The surface that the binder covers on this target runs across several neighboring strands and the loops beside them. It mixes glycine-rich backbone, acidic side chains, a few hydrophobic residues and two prolines. It belongs to a cupin domain-containing protein from Gaiella sp., and cupins are known for their β-barrel fold. The binder is a nanobody, a single antibody domain that reaches its target mainly through three loops, CDR1, CDR2 and CDR3. All structures and all effects on binding given here are the output of a prediction model; none has been measured in a laboratory.

Target sequence: MDVVDLITLEGRGPAWGAASEELNATLLVWREGEGQPDHVNEERDVALVALEGSGLLVVDGDEHALAAGTLAIVPRGANRSVVAGPDGLRCLTVHRRRGGLGLGDFRGARAGEQGGRG

Starting nanobody, the first reference: QVQLVESGGGLVQAGGSLRLSCAASGSISRLSLNGWYRQAPGKQRELVATILGRSVTYYADSVKGRFTISRDNAKNTVYLQMNSLKPEDTAVYYCRHPVLGRGGTADYWGQGTQVTVSS

Modelled complex:
Amino acid sequence: MDVVDLITLEGRGPAWGAASEELNATLLVWREGEGQPDHVNEERDVALVALEGSGLLVVDGDEHALAAGTLAIVPRGANRSVVAGPDGLRCLTVHRRRGGLGLGDFRGARAGEQGGRG
Amino acid sequence: QVQLVESGGGLVQAGGSLRLSCAASGSISRLSLNGWYRQAPGKQRELVATILGRSVTYYADSVKGRFTISRDNAKNTVYLQMNSLKPEDTAVYYCRHPVLGRGGTADYWGQGTQVTVSS
């Protein structure tokens, strides 16, 4: 079980991450003008929570201002981008962990691949 | 690639107004961040105003209510309207356009335009 203070962690880009069987969580720390360029996640919805700073989330061309306390649920299949504003942007993303072909789990059907848990 | 050219600087008396322009060449295809910064002699470069996308704006406390950032996407130009100018606004003003791509952020700056506010 991971308990972490997301506000005090240092880093740039992916500053911290944790996974369970069900979830991936990533702390992202961006300076002004950094972020994630346009992309699509075909498989998973993503929850994005702005913790500090400012930024802009664009989802299928629709603009959404980000500030501390902003939550967005970005649906799978949407084209999205994020850019940090003048104070930078610290945000948490959480999404469902890839479950493989339905075999992933405990006993380890395996293909020499490891997820974030192990 | 992107090139940025500032214009509109000059000498103005306190209380006066100026409008700075930052014309961009090349592709600014996404609703991205554009900013104005300034640097007075002997001081660090500081943020003045930022526009994200079409209309999300941020201002330094020292210029709120006096300066307005805007953009004209048809002309690929970002403006800074500066009203009620004070001697402490004297600086070289730079526009900045970070472009976020797959390889990270490419950070473009103009060459700067001088603004001098006399008392």

Both chains are numbered sequentially from their first residue. In the starting model, CDR1 contributes Leu33, which packs against the target's Glu32 and Gly85. In CDR2, Leu52 lies on the target's Gly55, Leu56 and Gly85, Val56 on Leu56 and Ala65, and Tyr58 on Ser54 and Pro86. Thr50 and the framework residue Leu47 also touch Pro86. Arg54 forms a salt bridge with the target's Glu63, and its backbone hydrogen-bonds to the same residue. In CDR3, Arg96 forms a salt bridge with the target's Glu32, which also takes part in a hydrogen bond with framework Tyr37. Leu100 covers the stretch from Glu34 to Pro37, and the side chain of Thr105 hydrogen-bonds to the backbone of Gly33.

The Leu100Ile mutant, in CDR3, is predicted to leave the stability of the complex about unchanged, so the reference stays. Ile100 keeps Leu100's contacts with the target's Glu34, Gly35, Gln36 and Pro37 and adds Gly33 and Val83. Thr105, however, loses its packing and hydrogen bond at Gly33. The two side chains are isomers of similar greasiness, which probably explains the small effect.

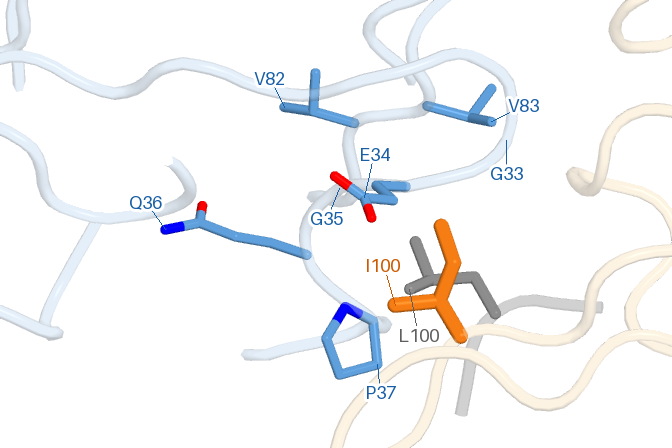
Close-up of Leu100Ile, with the old side chain in gray, the new one in orange and target residues Gly33 to Pro37, Val82 and Val83 in blue. Dashes in these pictures mark polar contacts in a single prediction; the discussion ignores those that don't recur across predictions.

The double mutant Leu31Val/Leu52Ile is predicted to destabilize the complex, and the reference is kept. Leu31, in CDR1, has no steady contact, whereas Val31 reaches the target's Val58. In CDR2, Ile52 holds on to Leu56 but gives up Gly55 and Gly85. Elsewhere Leu33 gains Val83, while Leu47 leaves Pro86 and Val56 leaves Ala65. The branched Ile52 may fit less well than Leu, but the two mutations are not separated here.

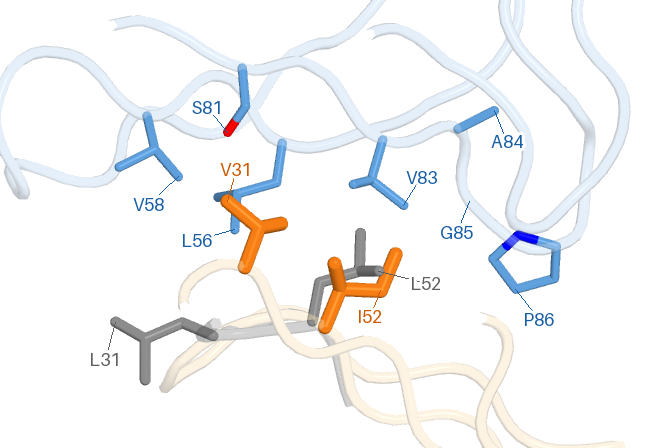
Close-up of Leu31Val and Leu52Ile, with target residues including Leu56, Val58, Val83, Gly85 and Pro86.

Tyr58Arg, in CDR2, is predicted to destabilize the complex, and the reference does not change. Tyr58 packs on the target's Ser54 and Pro86. Arg58 keeps only Pro86 and adds a salt bridge with Asp87. Meanwhile Tyr37 loses its hydrogen bond to Glu32, Leu47 its contact with Pro86, and Val56 its contact with Ala65. A charged side chain is probably a poor substitute for an uncharged one against Pro86, and the new salt bridge does not make up the difference.

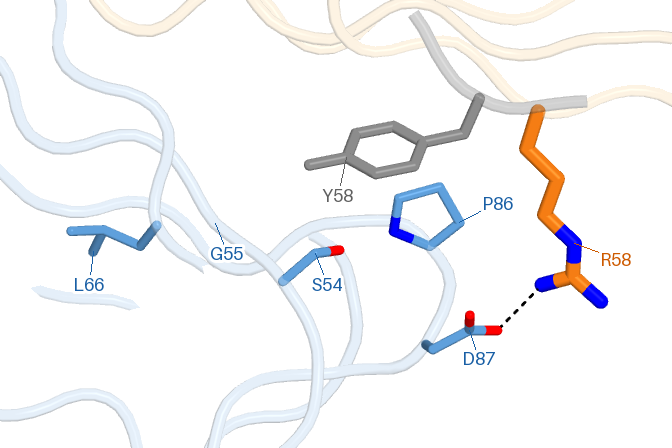
Close-up of Tyr58Arg, with target residues Ser54, Gly55, Leu66, Pro86 and Asp87.

The triple mutant Leu100Met/Gly101Arg/Thr105Ala alters CDR3 alone, and it too is predicted to destabilize the complex; the reference stands. Met100 retains only Glu34 from Leu100's stretch of the target. Gly101 grazes Pro37, but Arg101 finds no steady contact. Ala105 has none either, and with no hydroxyl it cannot make Thr105's side-chain hydrogen bond to Gly33. That loss may contribute, though the share of each mutation is unknown.

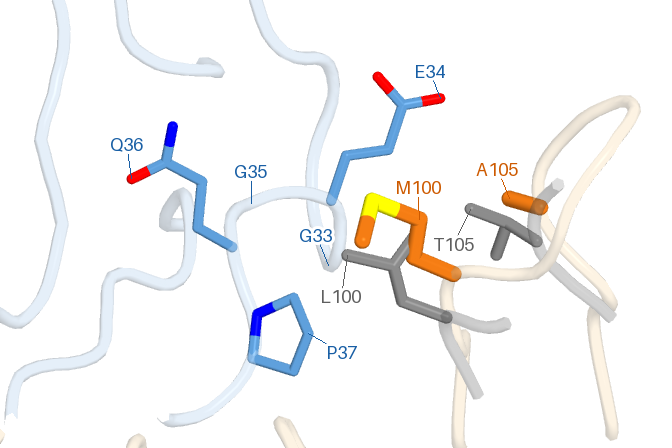
Close-up of Leu100Met and Thr105Ala, the old binder laid onto the new pose, with target residues Gly33, Glu34, Gly35, Gln36 and Pro37.

For Gly53Asn/Tyr58Arg/Arg102Gly, the prediction is a strongly destabilized complex, and the reference remains. In the reference, Gly53 sits lightly beside the target's Leu56 and Glu63, Tyr58 packs on Ser54 and Pro86, and Arg102 brushes Pro37. The model gives no trustworthy placement for the mutant, so its contacts cannot be read. Tyr58Arg is unfavorable alone and may contribute, but the larger loss here cannot be divided among the three.

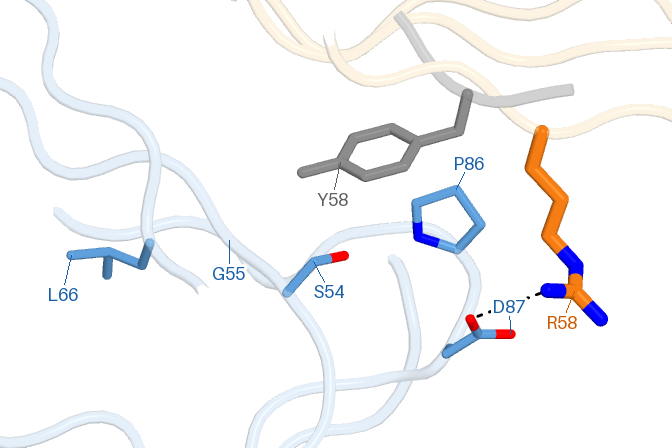
Close-up of Tyr58Arg within this mutant, with target residues Ser54, Gly55, Leu66, Pro86 and Asp87.

Arg54Leu/Pro98Glu/Gly101Arg is likewise predicted to destabilize the complex strongly, and the reference is retained. Arg54 is the CDR2 residue paired with the target's Glu63; Pro98 and Gly101, in CDR3, only graze Gly33 and Pro37. No reliable pose emerges for the mutant. One plausible factor is that Leu54 cannot offer Glu63 a positive charge, but nothing here isolates that mutation from the other two.

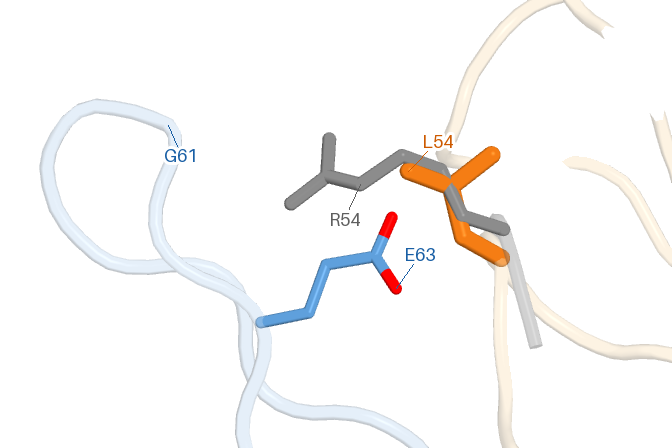
Close-up of Arg54Leu, with target residues Gly61 and Glu63.

Thr105His, in CDR3, is predicted to destabilize the complex, so the reference holds. Thr105 packs on the target's Gly33 and hydrogen-bonds to its backbone. His105 does neither and makes only slight contact with Glu34. The larger ring probably cannot take over Thr's place beside Gly33.

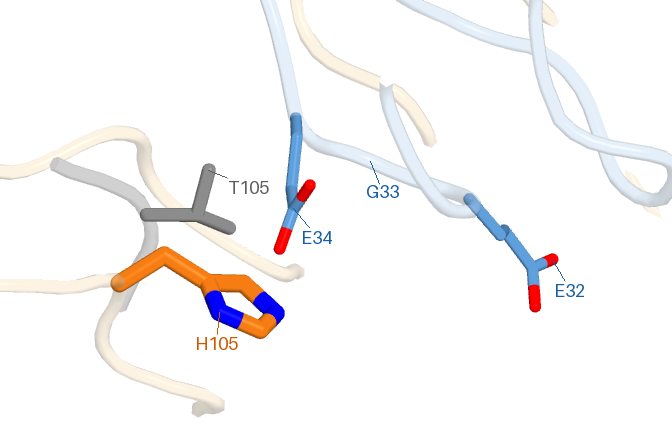
Close-up of Thr105His, with target residues Glu32, Gly33 and Glu34.

Leu33Thr/Tyr58Arg/Thr105Ser spans all three loops and is predicted to be strongly destabilizing; the reference carries on. Before the change, Leu33 packs on the target's Glu32 and Gly85, Tyr58 on Ser54 and Pro86, and Thr105 on Gly33. The mutant's pose is too uncertain to show what replaces them. Thr33 is more polar than Leu, which may weaken packing, yet the result cannot be assigned to any one mutation.

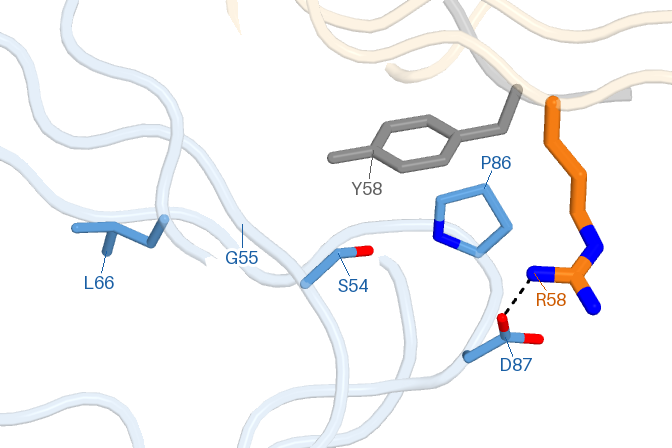
Close-up of Tyr58Arg within this mutant, with target residues Ser54, Gly55, Leu66, Pro86 and Asp87.

Leu31His/Leu33Val/Gly53Arg is predicted to destabilize the complex, leaving the reference as it is. Its contacts look respectable all the same. His31 packs on the target's Ser81, where Leu31 touches nothing steadily. Val33 keeps Glu32 and exchanges Gly85 for Val83. Arg53 packs on Leu56, Val58 and Glu63, and forms a salt bridge with Glu63. These contacts do not explain the loss, and they are a reminder that added contacts need not mean stronger predicted binding.

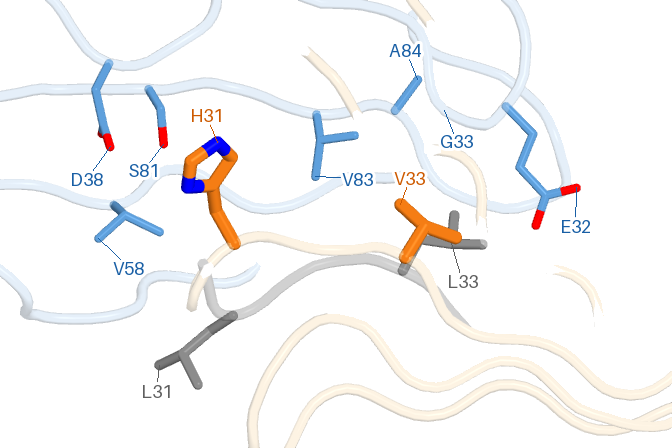
Close-up of Leu31His and Leu33Val, with target residues including Glu32, Asp38, Val58, Ser81 and Val83.

Leu52Ile/Leu100Trp is predicted to destabilize the complex strongly, and the reference is unchanged. In the reference, Leu52 lies on the target's Gly55, Leu56 and Gly85, and Leu100 lies along Glu34 to Pro37. The mutant has no dependable pose. Trp100 is much bulkier than Leu and may not fit in the same space, but Leu52Ile is present too and could share the blame.

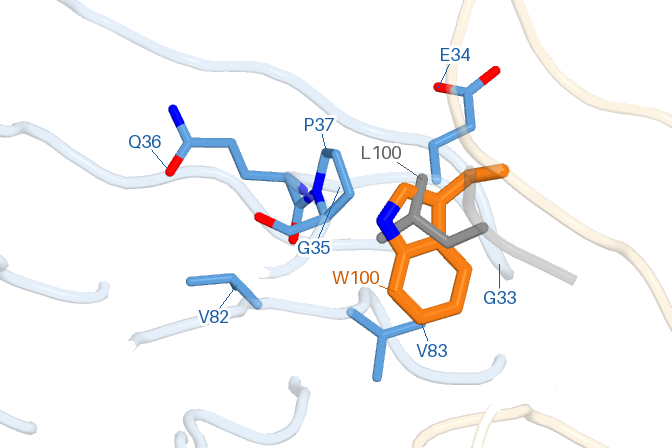
Close-up of Leu100Trp, with target residues Gly33 to Pro37, Val82 and Val83.

The mutant Leu31Asn/Pro98Leu is predicted to stabilize the complex and becomes the new reference. Asn31 hydrogen-bonds to the target's Asp38 and Ser81, where Leu31 has no steady partner. Leu98 packs on Glu32 and Gly33, while Pro98 only skims Gly33. Leu33 also gains Val83. Both new side chains find contacts their predecessors lack, which probably helps, but the gain belongs to the pair.

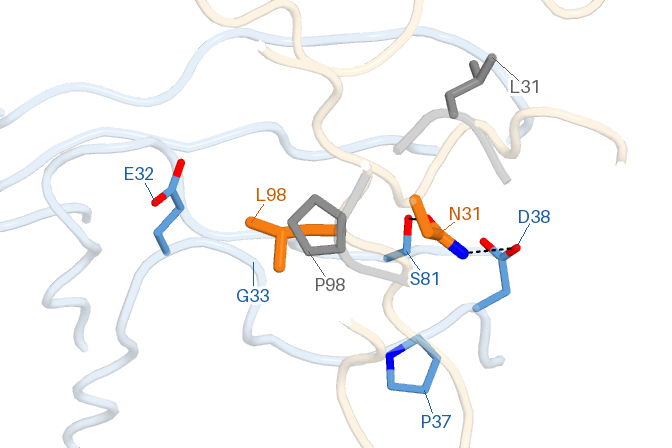
Close-up of Leu31Asn and Pro98Leu, the old binder laid onto the new pose, with target residues Glu32, Gly33, Pro37, Asp38 and Ser81.

Tyr58Ile, tested on that background, is predicted to stabilize the complex further, and it joins the reference. Ile58 still packs on the target's Pro86 but leaves Ser54. Next to it, Ser55 gains hydrogen bonds to Glu63 through both its backbone and its side chain. Leu52 loses Gly85, and Leu98 loses Gly33. A compact, nonpolar side chain seems to suit Pro86, in keeping with the poor showing of Arg58.

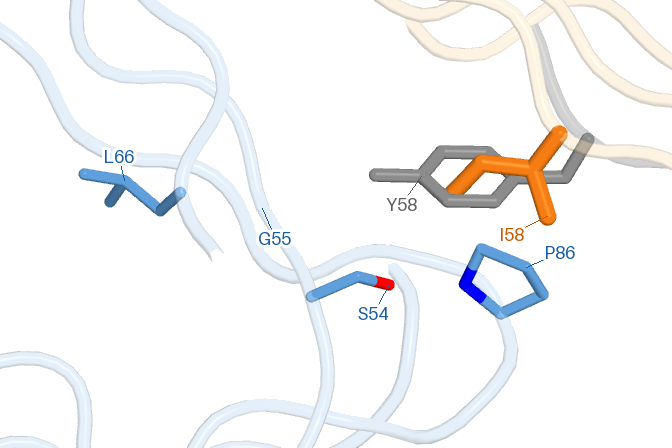
Close-up of Tyr58Ile, with target residues Ser54, Gly55, Leu66 and Pro86.

The Arg30Ser mutant, in CDR1, is predicted to have a neutral effect on the complex, and the reference is not replaced. Arg30 forms a salt bridge with the target's Asp38, whereas Ser30 makes no steady contact. The pairing therefore appears to add little, perhaps because it is exposed to water.

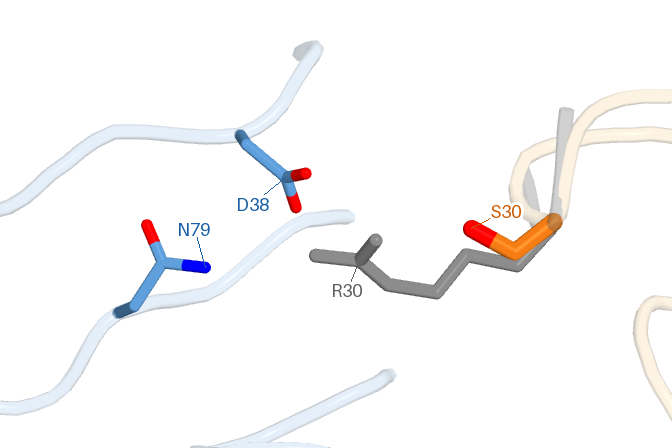
Close-up of Arg30Ser, with target residues Asp38 and Asn79.

Asn34Thr, also in CDR1, is predicted neither to stabilize nor to destabilize the complex noticeably, and the reference stays. Asn34 has no steady contact with the target, and neither does Thr34. The absence of contact on both sides fits the flat result.

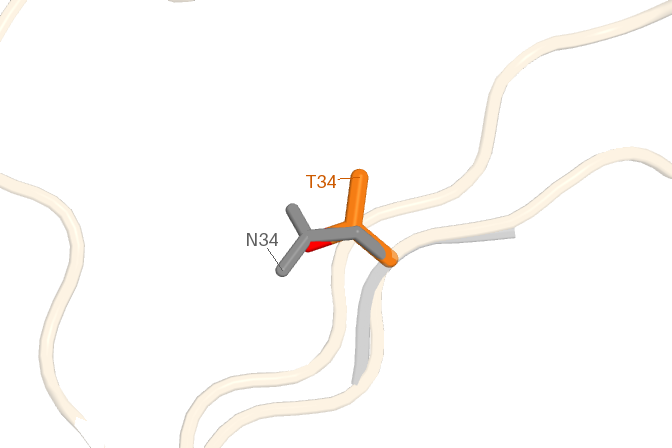
Close-up of Asn34Thr, where no target residue is close enough to be drawn.

With Leu98Tyr, in CDR3, the complex is predicted to be strongly destabilized, and the reference survives. Leu98 packs on the target's Glu32; Tyr98 does so too and also touches Gly33. Leu52 regains Gly85, but Leu33 loses Val83 and Leu100 loses Glu34. The bulk of Tyr may disturb its neighbors, although these modest shifts do not fully account for so large an effect.

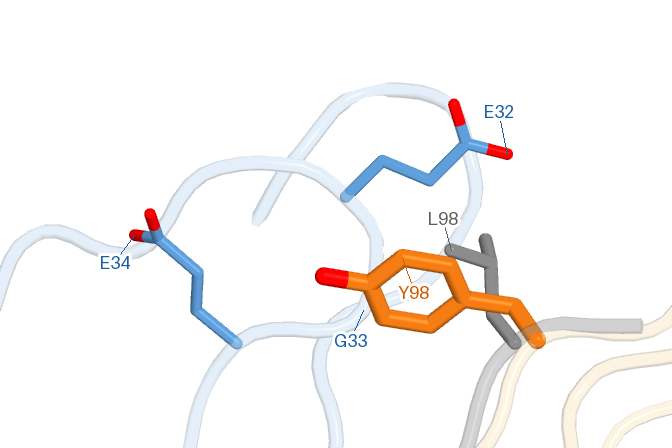
Close-up of Leu98Tyr, with target residues Glu32, Gly33 and Glu34.

The double mutant Arg30Asp/Leu52His is predicted to destabilize the complex, and the reference is kept. Asp30 gives up the salt bridge with the target's Asp38 and comes only marginally near Glu63. His52 packs on Gly55, Leu56 and Val83. Asn31 turns to Leu56 and Val58, with a side-chain hydrogen bond to the backbone of Leu56. In exchange, Leu33 loses Val83, Tyr37 its hydrogen bond to Glu32, and Leu47 its contact with Pro86. A negative charge at position 30 probably sits badly near the target's acidic residues, but His52 may matter as much.

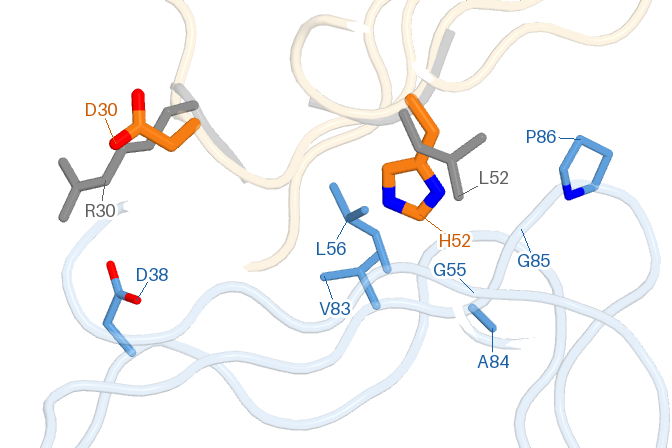
Close-up of Arg30Asp and Leu52His, with target residues including Asp38, Leu56, Val83, Gly85 and Pro86.

Asn31Ile/Asn34Thr/Val99Ala is predicted to stabilize the complex, and all three mutations enter the reference. Ile31 trades Asn31's hydrogen bonds to Asp38 and Ser81 for packing on the target's Leu56, Ser81, Val82 and Val83. Position 34 and position 99, in CDR3, make no steady contact before or after, and Leu98 recovers Gly33. Nonpolar Ile31 probably suits this hydrophobic patch. Asn34Thr is neutral when tested alone, but Val99Ala is never isolated, so Ile31 cannot claim the whole gain.

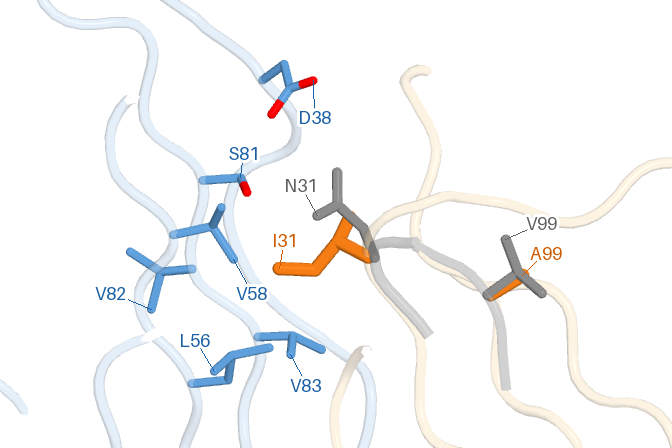
Close-up of Asn31Ile and Val99Ala, with target residues Asp38, Leu56, Val58, Ser81, Val82 and Val83.

Gly101Ala, in CDR3, is predicted to make no real difference to the stability of the complex; the reference is unaltered. Gly101 only grazes the target's Pro37, and Ala101 does the same. One added methyl group is a small change, evidently tolerated here.

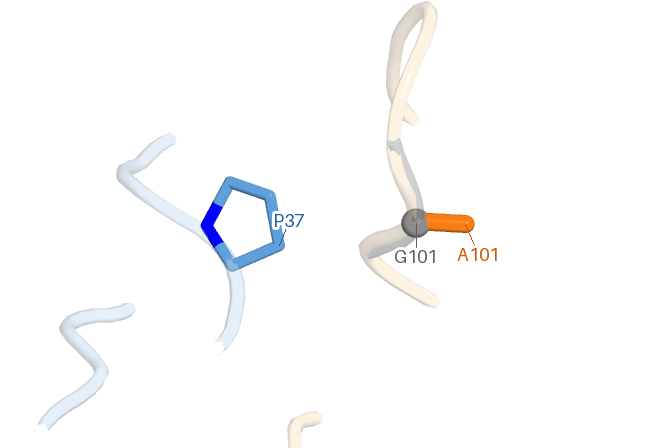
Close-up of Gly101Ala, with target residue Pro37.

Val56Trp/Leu98Thr is predicted to destabilize the complex strongly, and the reference remains in place. Trp56 still packs on the target's Leu56 and Ala65, just as Val56 does. Thr98 makes only faint contact with Gly33 and loses Glu32, and Ser55 loses both hydrogen bonds to Glu63. The bulk of Trp56 may disturb neighboring Ser55, but the two mutations are not separated.

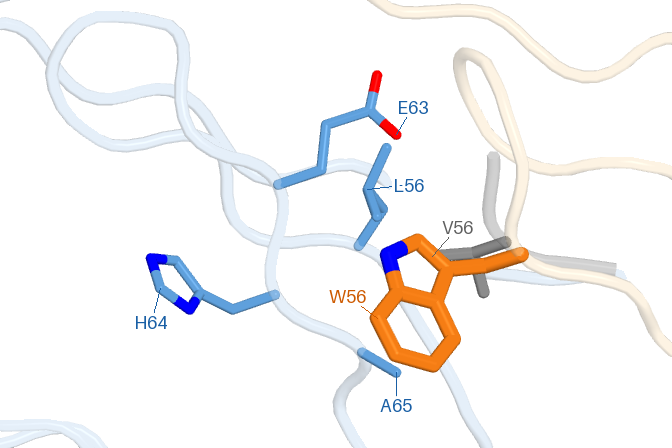
Close-up of Val56Trp, with target residues Leu56, Glu63, His64 and Ala65.

The overall best design is therefore the reference carrying Leu31Ile, Asn34Thr, Tyr58Ile, Pro98Leu and Val99Ala relative to the start. It is predicted to form a far more stable complex than the starting nanobody, with a confidently modelled interface.

Best design: QVQLVESGGGLVQAGGSLRLSCAASGSISRISLTGWYRQAPGKQRELVATILGRSVTIYADSVKGRFTISRDNAKNTVYLQMNSLKPEDTAVYYCRHLALGRGGTADYWGQGTQVTVSS

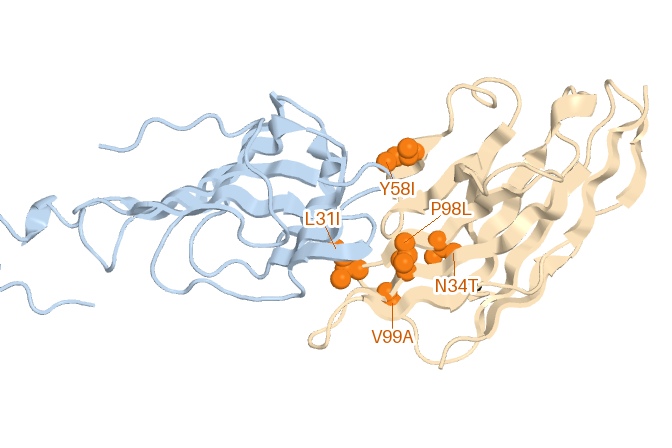
The whole complex, target in pale blue and binder in pale orange, with the side chains that differ from the start shown as orange spheres.

For this target, the predictions favor compact, nonpolar side chains over the hydrophobic strands and Pro86. At position 31, Ile is the best choice seen, covering Leu56, Val82 and Val83; Asn also appears in an improved design, while Val and His appear only in weaker combinations. Position 58 gives a clearer lesson: Ile is preferred to Tyr, and Arg is unfavorable even with a salt bridge to Asp87. Leu is favored at 98, where Tyr alone is strongly unfavorable and Glu and Thr occur only in poor combinations. Position 100 accepts Leu or Ile, while Met and Trp do poorly in company with other mutations. Leu at 33 and 52 and Val at 56 are best left alone, though their replacements are never tested singly.

The polar contacts are more selective. Arg96 and Arg54 offer positive charge to the target's Glu32 and Glu63, and the one design lacking Arg54 is predicted to be much weaker, with other mutations present. Thr105 suits Gly33 better than His does, yet Leu100Ile costs nothing overall despite losing that contact. Arg30's salt bridge with Asp38 looks dispensable. What the predictions advise against is bulk at 98, and probably at 56 and 100; charge at 58; and Arg at 53 or 101, where the evidence comes only from combinations. A new contact, even a salt bridge, is no assurance of a more stable predicted complex.